Fitting a helical minibinder to a greasy groove ringed by arginines

The target is primosomal replication protein N from Alcaligenaceae, a family of bacteria; the sequence used may be one domain of it. Proteins of this kind help restart stalled DNA replication.

Target sequence: MFVNQVQLQARLLEVKPLRHTPAGLPALDLVLQHQSEIIEASHPRMIELIIHARILGETAMVMSGVALGSEVRVKGFLAQARKNSGRVILHIQSVQFPSNAVAMVHSTV

The difficulty of this site is its mixed chemistry. Pro22, Ala23, Leu25, Leu56 and Phe77 of the target offer nonpolar surface, while target Arg19, Arg54, Arg82, Lys83 and Arg87 surround it with positive charge. A binder has to bury greasy side chains and answer those charges at the same time.

The starting binder is a 65-residue minibinder with three helices.

Starting binder: GEEELEEELLEEFKEYLEKYPEMPEEIKERYLEYFKKLLEEGDIEAAYDSFEEFYDVYLYMMMNS

Co-folded model of the target and the binder:
Amino acid sequence: MFVNQVQLQARLLEVKPLRHTPAGLPALDLVLQHQSEIIEASHPRMIELIIHARILGETAMVMSGVALGSEVRVKGFLAQARKNSGRVILHIQSVQFPSNAVAMVHSTV
Amino acid sequence: GEEELEEELLEEFKEYLEKYPEMPEEIKERYLEYFKKLLEEGDIEAAYDSFEEFYDVYLYMMMNS
Repeated sequence: MFVNQVQLQARLLEVKPLRHTPAGLPALDLVLQHQSEIIEASHPRMIELIIHARILGETAMVMSGVALGSEVRVKGFLAQARKNSGRVILHIQSVQFPSNAVAMVHSTV
Repeated sequence: GEEELEEELLEEFKEYLEKYPEMPEEIKERYLEYFKKLLEEGDIEAAYDSFEEFYDVYLYMMMNS
């Protein structure tokens, strides 16, 4: 069985309105913009990537309130967006971002 | 015509749902009603999208059960 695991640091380029599937599960559709520099055979190469992503569950609710341009670190897997589309979607399983609710955890006491 | 296409698409979706016996019947019924509503509203693109979204939800539920 092959591995399908992705880590990506990116900015929110587009966030569609939060919706709920018929199963009652929150769902969010996003567009992420990534830029990085990779050293390949001692030469720098600039990488630019725009990728569509989807989040299900409570993370979708959290991410729906995040401002465009915000930096996130995501983990997930790639799958084909639709039969015959040729486009891949990143299915996000977890998200980290600098201005998330981490500071609010300190107020639970 | 258009009505014949919608009827074929609805039947195809019903058959698709039957391939997932582990999904609770109540959820399949909600997806079927949602699909019928999309066809009624003429939102054929969303109806086609429902196949893949149902599968995404199925995987999420199986991975988080």

In its modelled complex, helix 2 of the binder covers the proline end of the site: Ile27 packs on target Ala23, Arg30 and Tyr34 on target Pro22, and Tyr31 on both. Helix 3 supplies acids and more grease. Binder Asp49, Glu53 and Asp56 form salt bridges with target Arg82, Arg19 and Arg54 respectively, while Val57 and Tyr60 cover target Leu25 and its neighbours.

Every structure and every binding outcome below is computed, not measured, so read each effect as a forecast from a model. Each step is compared with the reference, meaning the best design so far, and a design replaces the reference only if it is predicted to bind better.

1. The first step combines I27Y, Y31L and E53Q. In the reference, Ile27 and Tyr31 on helix 2 pack on target Ala23, with Tyr31 also on target Pro22, and Glu53 on helix 3 pairs with target Arg19 and rests on target Thr21. The triple mutant is a far poorer predicted binder, and the reference stays. The model finds no placement it trusts, so there are no new contacts to read. Gln53 is neutral and cannot form a salt bridge with Arg19, which may contribute, but three changes at once leave the blame unassigned.

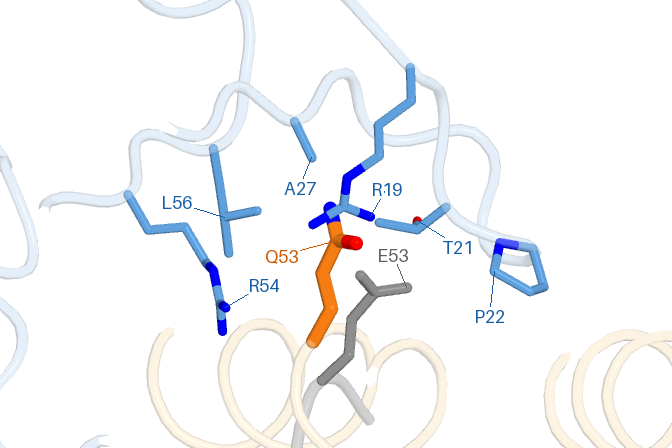
Close-up of E53Q laid onto the earlier design's pose, with the old side chain gray, the new one orange and target residues including Arg19, Thr21 and Arg54 blue. Dashes in these pictures mark polar contacts in a single prediction; only those that persist from model to model count as bonds in the text.

2. Next come Y31V, Y34E and E52I. Tyr31 and Tyr34 both lie against target Pro22 from helix 2, and Tyr31 also reaches target Ala23; Glu52 on helix 3 only grazes target Ala81, Arg82 and Lys83. This combination is also a far poorer predicted binder, so the reference is unchanged. Again the model cannot settle on a dependable pose. The mutations remove two aromatic rings from the proline patch, a plausible cost, though the share of each mutation is unknown.

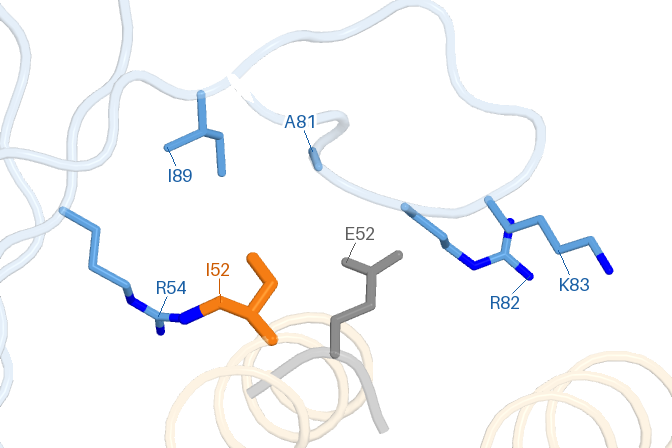
Close-up of E52I, with target residues including Arg54, Ala81, Arg82 and Lys83.

3. This step is a single mutation, E53L. Glu53 makes the salt bridge with target Arg19 and packs on target Thr21. With leucine there, the design is a far poorer predicted binder and is not carried forward. No reliable interface is modelled. Because nothing else changes, the loss belongs to this position: leucine is greasy and uncharged, and probably cannot replace an acid facing an arginine.

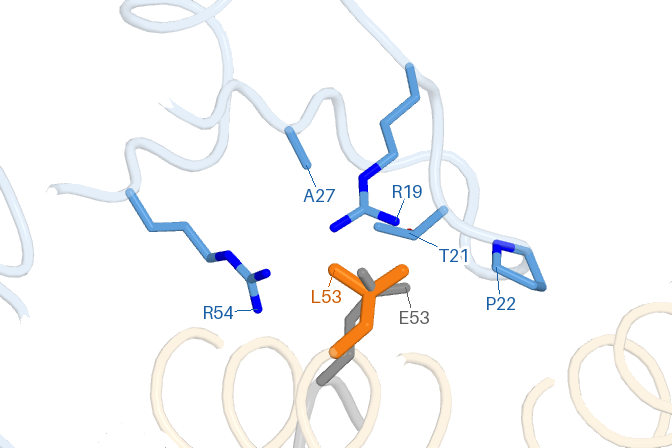
Close-up of E53L, with target residues including Arg19, Thr21, Pro22 and Arg54.

4. Now I27L, alone. Ile27 sits on helix 2 and packs on target Ala23. Swapping it for its isomer gives a far poorer predicted binder, and the reference holds. The model loses confidence in the whole pose. Leucine has the same size and greasiness as isoleucine but a different branching, so shape may matter here; the contacts alone do not explain so large a drop.

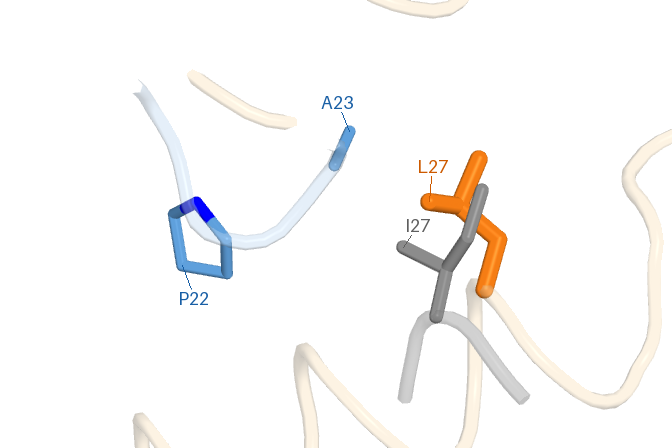
Close-up of I27L, with target residues Pro22 and Ala23.

5. E53Y returns to the helix 3 position that pairs with target Arg19 and touches target Thr21. The tyrosine variant is a far poorer predicted binder; the reference remains in place. No trustworthy contacts emerge. Tyrosine can be polar and can stack, but it is bulky and normally carries no charge, so the likely problem is again the missing negative charge, perhaps with crowding added.

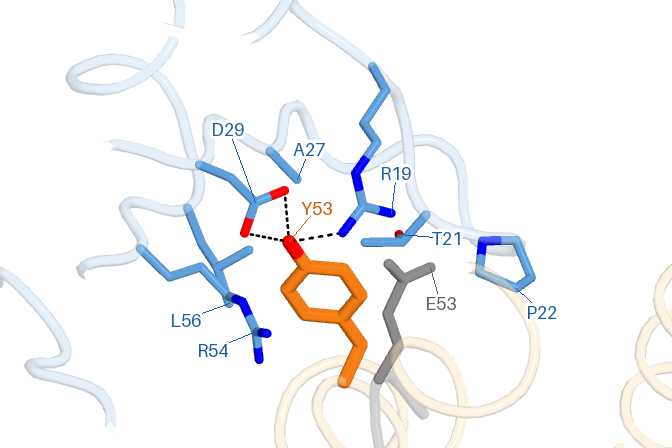
Close-up of E53Y, with target residues including Arg19, Thr21, Asp29 and Arg54.

6. E53R puts a positive side chain where Glu53 had paired with target Arg19 and packed on target Thr21. Far poorer, once more, is the predicted binder that results, and it is set aside. The model offers no confident arrangement. Arginine facing arginine should repel, which is the simplest reading of this result.

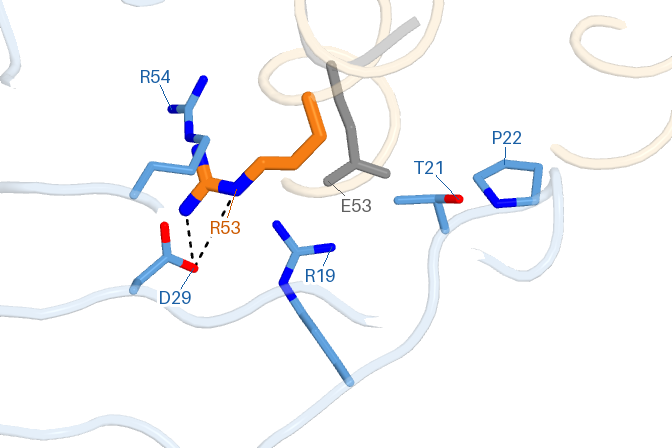
Close-up of E53R, with target residues including Arg19, Thr21, Asp29 and Arg54.

7. Here Y31I and E53T are made together. Tyr31 packs on target Pro22 and Ala23, and Glu53 holds target Arg19 and Thr21. The pair makes a far poorer predicted binder, so the reference does not move. No pose is reliable enough to describe. Threonine is small and neutral, so the salt bridge to Arg19 cannot form; whether losing the ring at position 31 also hurts cannot be separated.

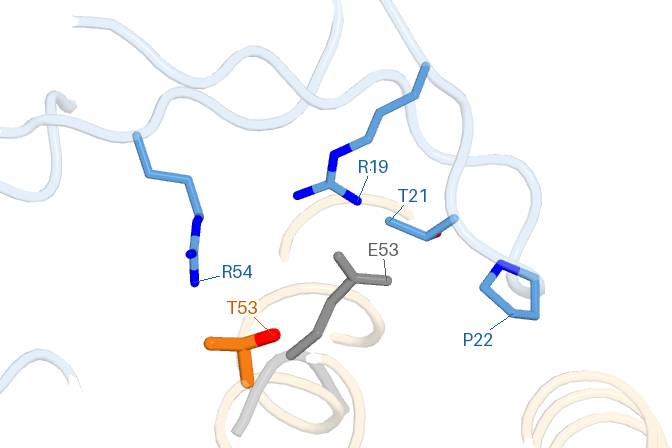
Close-up of E53T laid onto the earlier design's pose, with target residues Arg19, Thr21, Pro22 and Arg54.

8. Three helix 3 mutations follow: Y48W, E52G and Y60H. Tyr48 merely brushes target Arg82, Glu52 lightly meets target Ala81, Arg82 and Lys83, and Tyr60 packs on target Leu25, Leu56 and Gly57. Taken together they leave an equally good predicted binder, and the reference is kept. His60 still packs on both leucines but no longer on Gly57, Trp48 and Gly52 touch the target only lightly, and the binder's Asp56 gains a hydrogen bond to target His91. Histidine is also aromatic, which may be why it keeps most of tyrosine's packing.

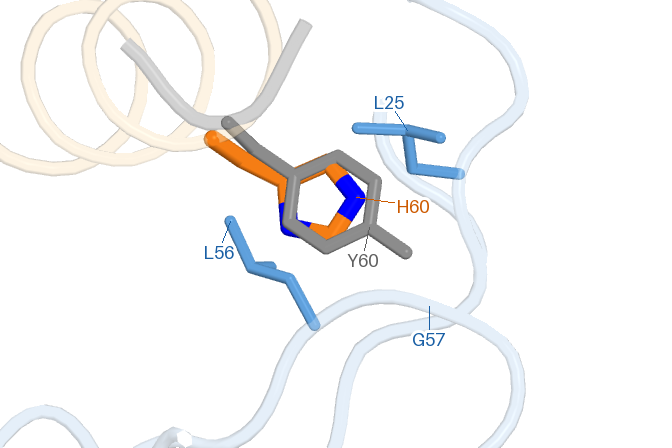
Close-up of Y60H, with target residues Leu25, Leu56 and Gly57.

9. I27P and Y31F are tested together on helix 2, where Ile27 packs on target Ala23 and Tyr31 on target Pro22 and Ala23. The result is a poorer predicted binder, though not by the widest margin, and it is not adopted. Phe31 keeps both of tyrosine's contacts, while Pro27 hardly reaches Ala23. Binder Arg30 now packs on Ala23, and binder Glu45 forms a salt bridge with target Arg82. Proline's smaller side chain covers less than isoleucine's, which may outweigh those gains, but the two mutations are not separated.

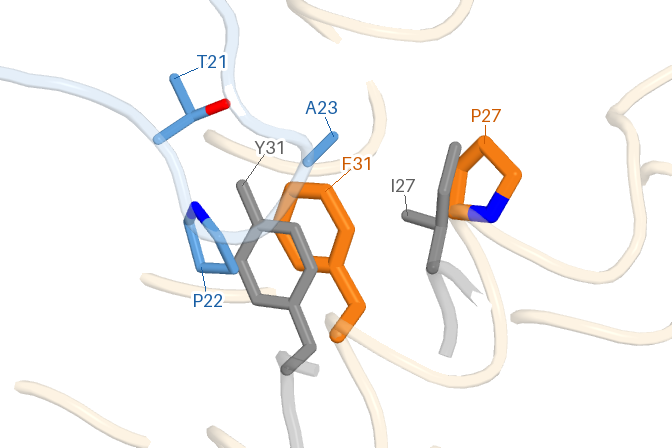
Close-up of Y31F and I27P, with target residues Thr21, Pro22 and Ala23.

10. Y31F appears again, now with Y55Q and D56S on helix 3. Tyr31 packs on target Pro22 and Ala23, Tyr55 has no steady partner, and Asp56 has its salt bridge with target Arg54. This design is a better predicted binder and becomes the new reference. Phe31 retains both contacts, Gln55 gains nothing steady, and Ser56 only skims target Arg54, Leu56 and His91. Elsewhere, binder Glu12 and Glu45 form salt bridges with target Lys83 and Arg82, and binder Glu52 packs on target Ala81. The new charge pairs may make up for the one lost at position 56; which mutation brings them is unclear.

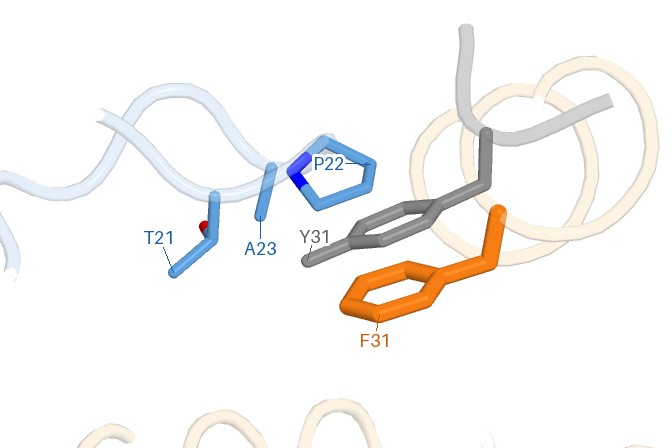
Close-up of Y31F, with target residues Thr21, Pro22 and Ala23.

11. From that reference, the next step makes F31I, E52Y and L59M. Phe31 packs on target Pro22 and Ala23. Glu52 now packs on target Gln80, Ala81 and Arg82 and hydrogen-bonds to the backbone of target Arg82 and Lys83, while Leu59 packs on target Phe77. The triple mutant is a far poorer predicted binder, and the reference survives. The model gives no dependable pose. Tyrosine at 52 removes a negative charge beside a basic stretch, a likely cost, though the other two mutations may share it.

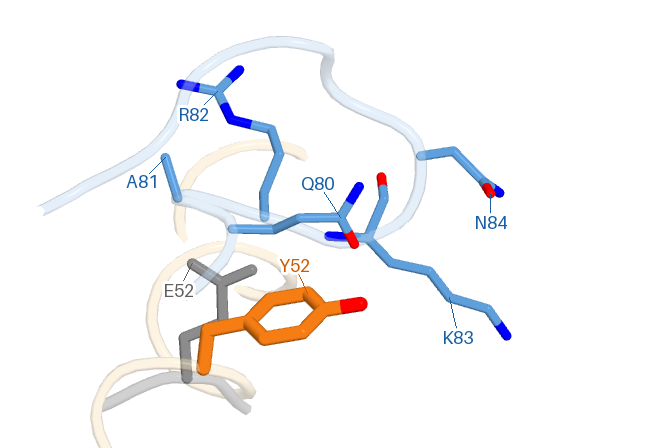
Close-up of E52Y, with target residues including Gln80, Ala81, Arg82 and Lys83.

12. E53D is a single mutation. In the current reference, Glu53 forms salt bridges with both target Arg19 and Arg54 and packs on target Thr21. Shortening it to aspartate yields a better predicted binder, which becomes the reference. Asp53 keeps the salt bridge with Arg19, and the whole pose shifts. Binder Tyr16 now packs on target Lys83 and hydrogen-bonds to its backbone, and Glu12 trades Lys83 for target Arg82, while Glu45 loses its salt bridge with Arg82. Aspartate preserves the charge in a shorter side chain, which may let the binder settle differently.

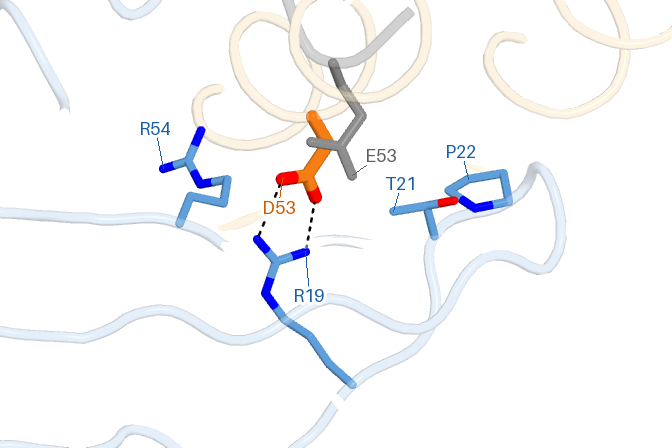
Close-up of E53D, with target residues Arg19, Thr21, Pro22 and Arg54.

13. K19E on helix 1 is paired with D49Q on helix 3. Lys19 packs on target Lys83, and Asp49, which bridged target Arg82 in the starting design, now has no steady partner. Together they make a better predicted binder, and the reference is updated. Glu19 still packs on Lys83 and adds a hydrogen bond to it from its own backbone; Gln49 packs on target Arg19. Phe31 gives up target Ala23 but keeps Pro22. Replacing a lysine that faces a lysine should relieve repulsion, though D49Q may deserve part of the credit.

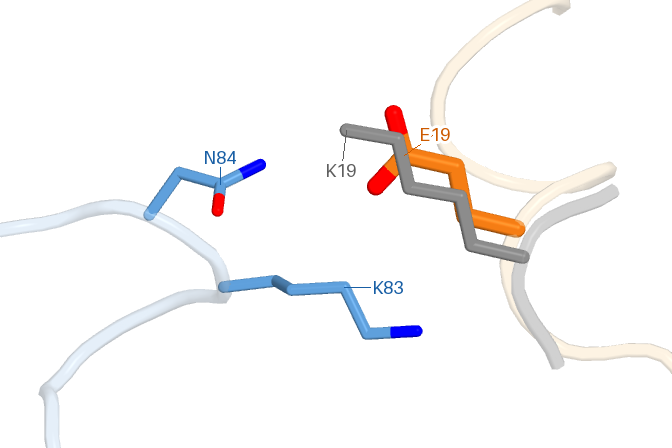
Close-up of K19E, with target residues Lys83 and Asn84.

14. F31Y restores the starting residue at position 31, where Phe31 packs on target Pro22. In this context tyrosine gives a far poorer predicted binder, and the reference stands. Tyr31 still packs on Pro22, but binder Gln49 loses its contact with target Arg19. The added hydroxyl makes the ring more polar against a greasy patch, which may hurt; even so, the visible contacts do not account for a fall this large.

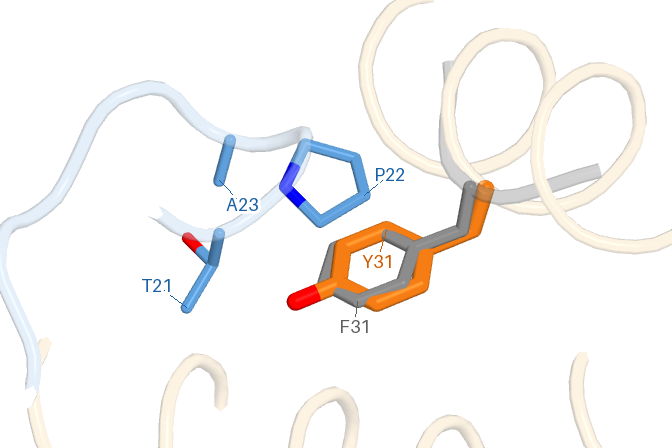
Close-up of F31Y, with target residues Thr21, Pro22 and Ala23.

15. F31Y is now joined by Y20F. Phe31 packs on target Pro22, and Tyr20, in the loop after helix 1, packs on target Lys83. The double mutant is likewise a far poorer predicted binder and is not kept. Phe20 and Tyr31 retain their partners, Glu19 gains a salt bridge with Lys83, and Gln55 gains hydrogen bonds to the backbone of target Gln80 and Lys83, yet Gln49 again drops Arg19. The contacts don't explain the result; since F31Y alone does similar harm, it may be the main cause.

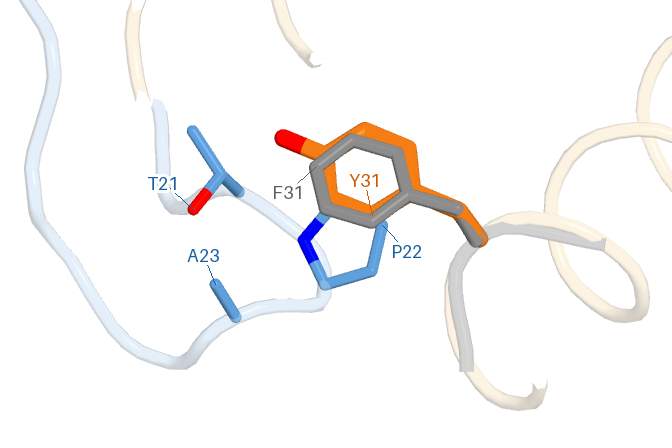
Close-up of F31Y, with target residues Thr21, Pro22 and Ala23.

16. E19I, Q49E and Q55A are made together. Glu19 packs on target Lys83 and hydrogen-bonds to it through its backbone, Gln49 packs on target Arg19, and Gln55 packs on target Arg82. The combination is a far poorer predicted binder, leaving the reference as it was. Ile19 still packs on Lys83 without the hydrogen bond, while Glu49 and Ala55 have no steady contact. Alanine is probably too short to cover Arg82, but no single mutation can be blamed.

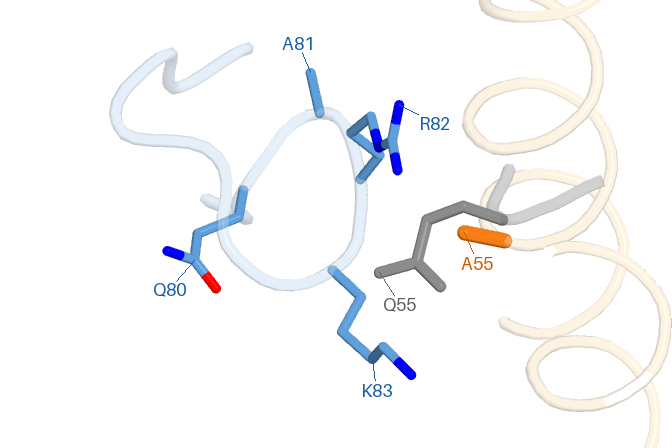
Close-up of Q55A, with target residues Gln80, Ala81, Arg82 and Lys83.

The best design overall is therefore the one from step 13, carrying K19E, Y31F, D49Q, E53D, Y55Q and D56S. It is a far better predicted binder than the starting design, and its modelled interface is confident.

Final binder: GEEELEEELLEEFKEYLEEYPEMPEEIKERFLEYFKKLLEEGDIEAAYQSFEDFQSVYLYMMMNS

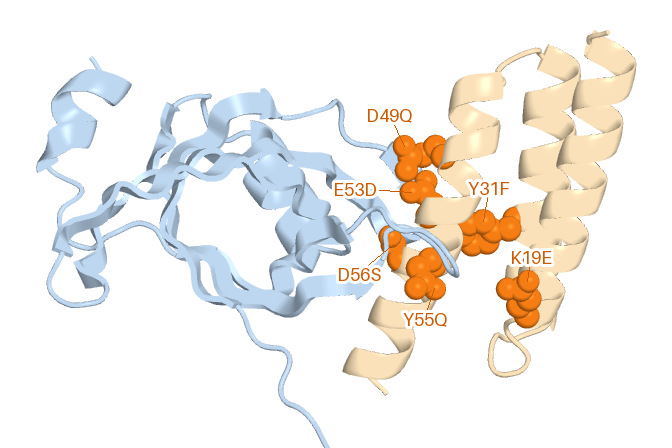
The whole final complex, target pale blue and binder pale orange, with the side chains that differ from the start shown as orange spheres.

What does this target want from a binder? The predictions most clearly favor an acid at position 53, facing target Arg19. Neutral, greasy and positive replacements all do far worse there, some alone and some in combinations, and aspartate improves on glutamate in the one background where it is tried.

On helix 2, they favor isoleucine at 27, since even leucine is costly, and a flat aromatic at 31 against target Pro22. Phenylalanine is the better ring in the later design; the branched aliphatic residues appear only in failed combinations, so the case against them is weaker. Tyr34 also packs on Pro22 and is best left aromatic, though its one replacement came with other changes.

Around target Arg82 and Lys83, the final model uses Glu12, Tyr16, Glu19, Tyr20 and Gln55: acids, rings and a polar side chain long enough to reach. Glu52 forms salt bridges with target Arg54 and Arg87, and an acid there looks sensible, although glycine is tolerated in one combination. At the greasy end, Val57, Leu59, Tyr60 and Met63 cover target Leu25, Leu56 and Phe77; histidine at 60 appears tolerable.

What the predictions advise against is placing positive charge opposite the target's arginines and lysines, trading the acid at 53 for grease, and assuming that a contact kept is affinity kept. Position 31 shows that last point best: tyrosine holds on to Pro22 and is still predicted to bind far less well.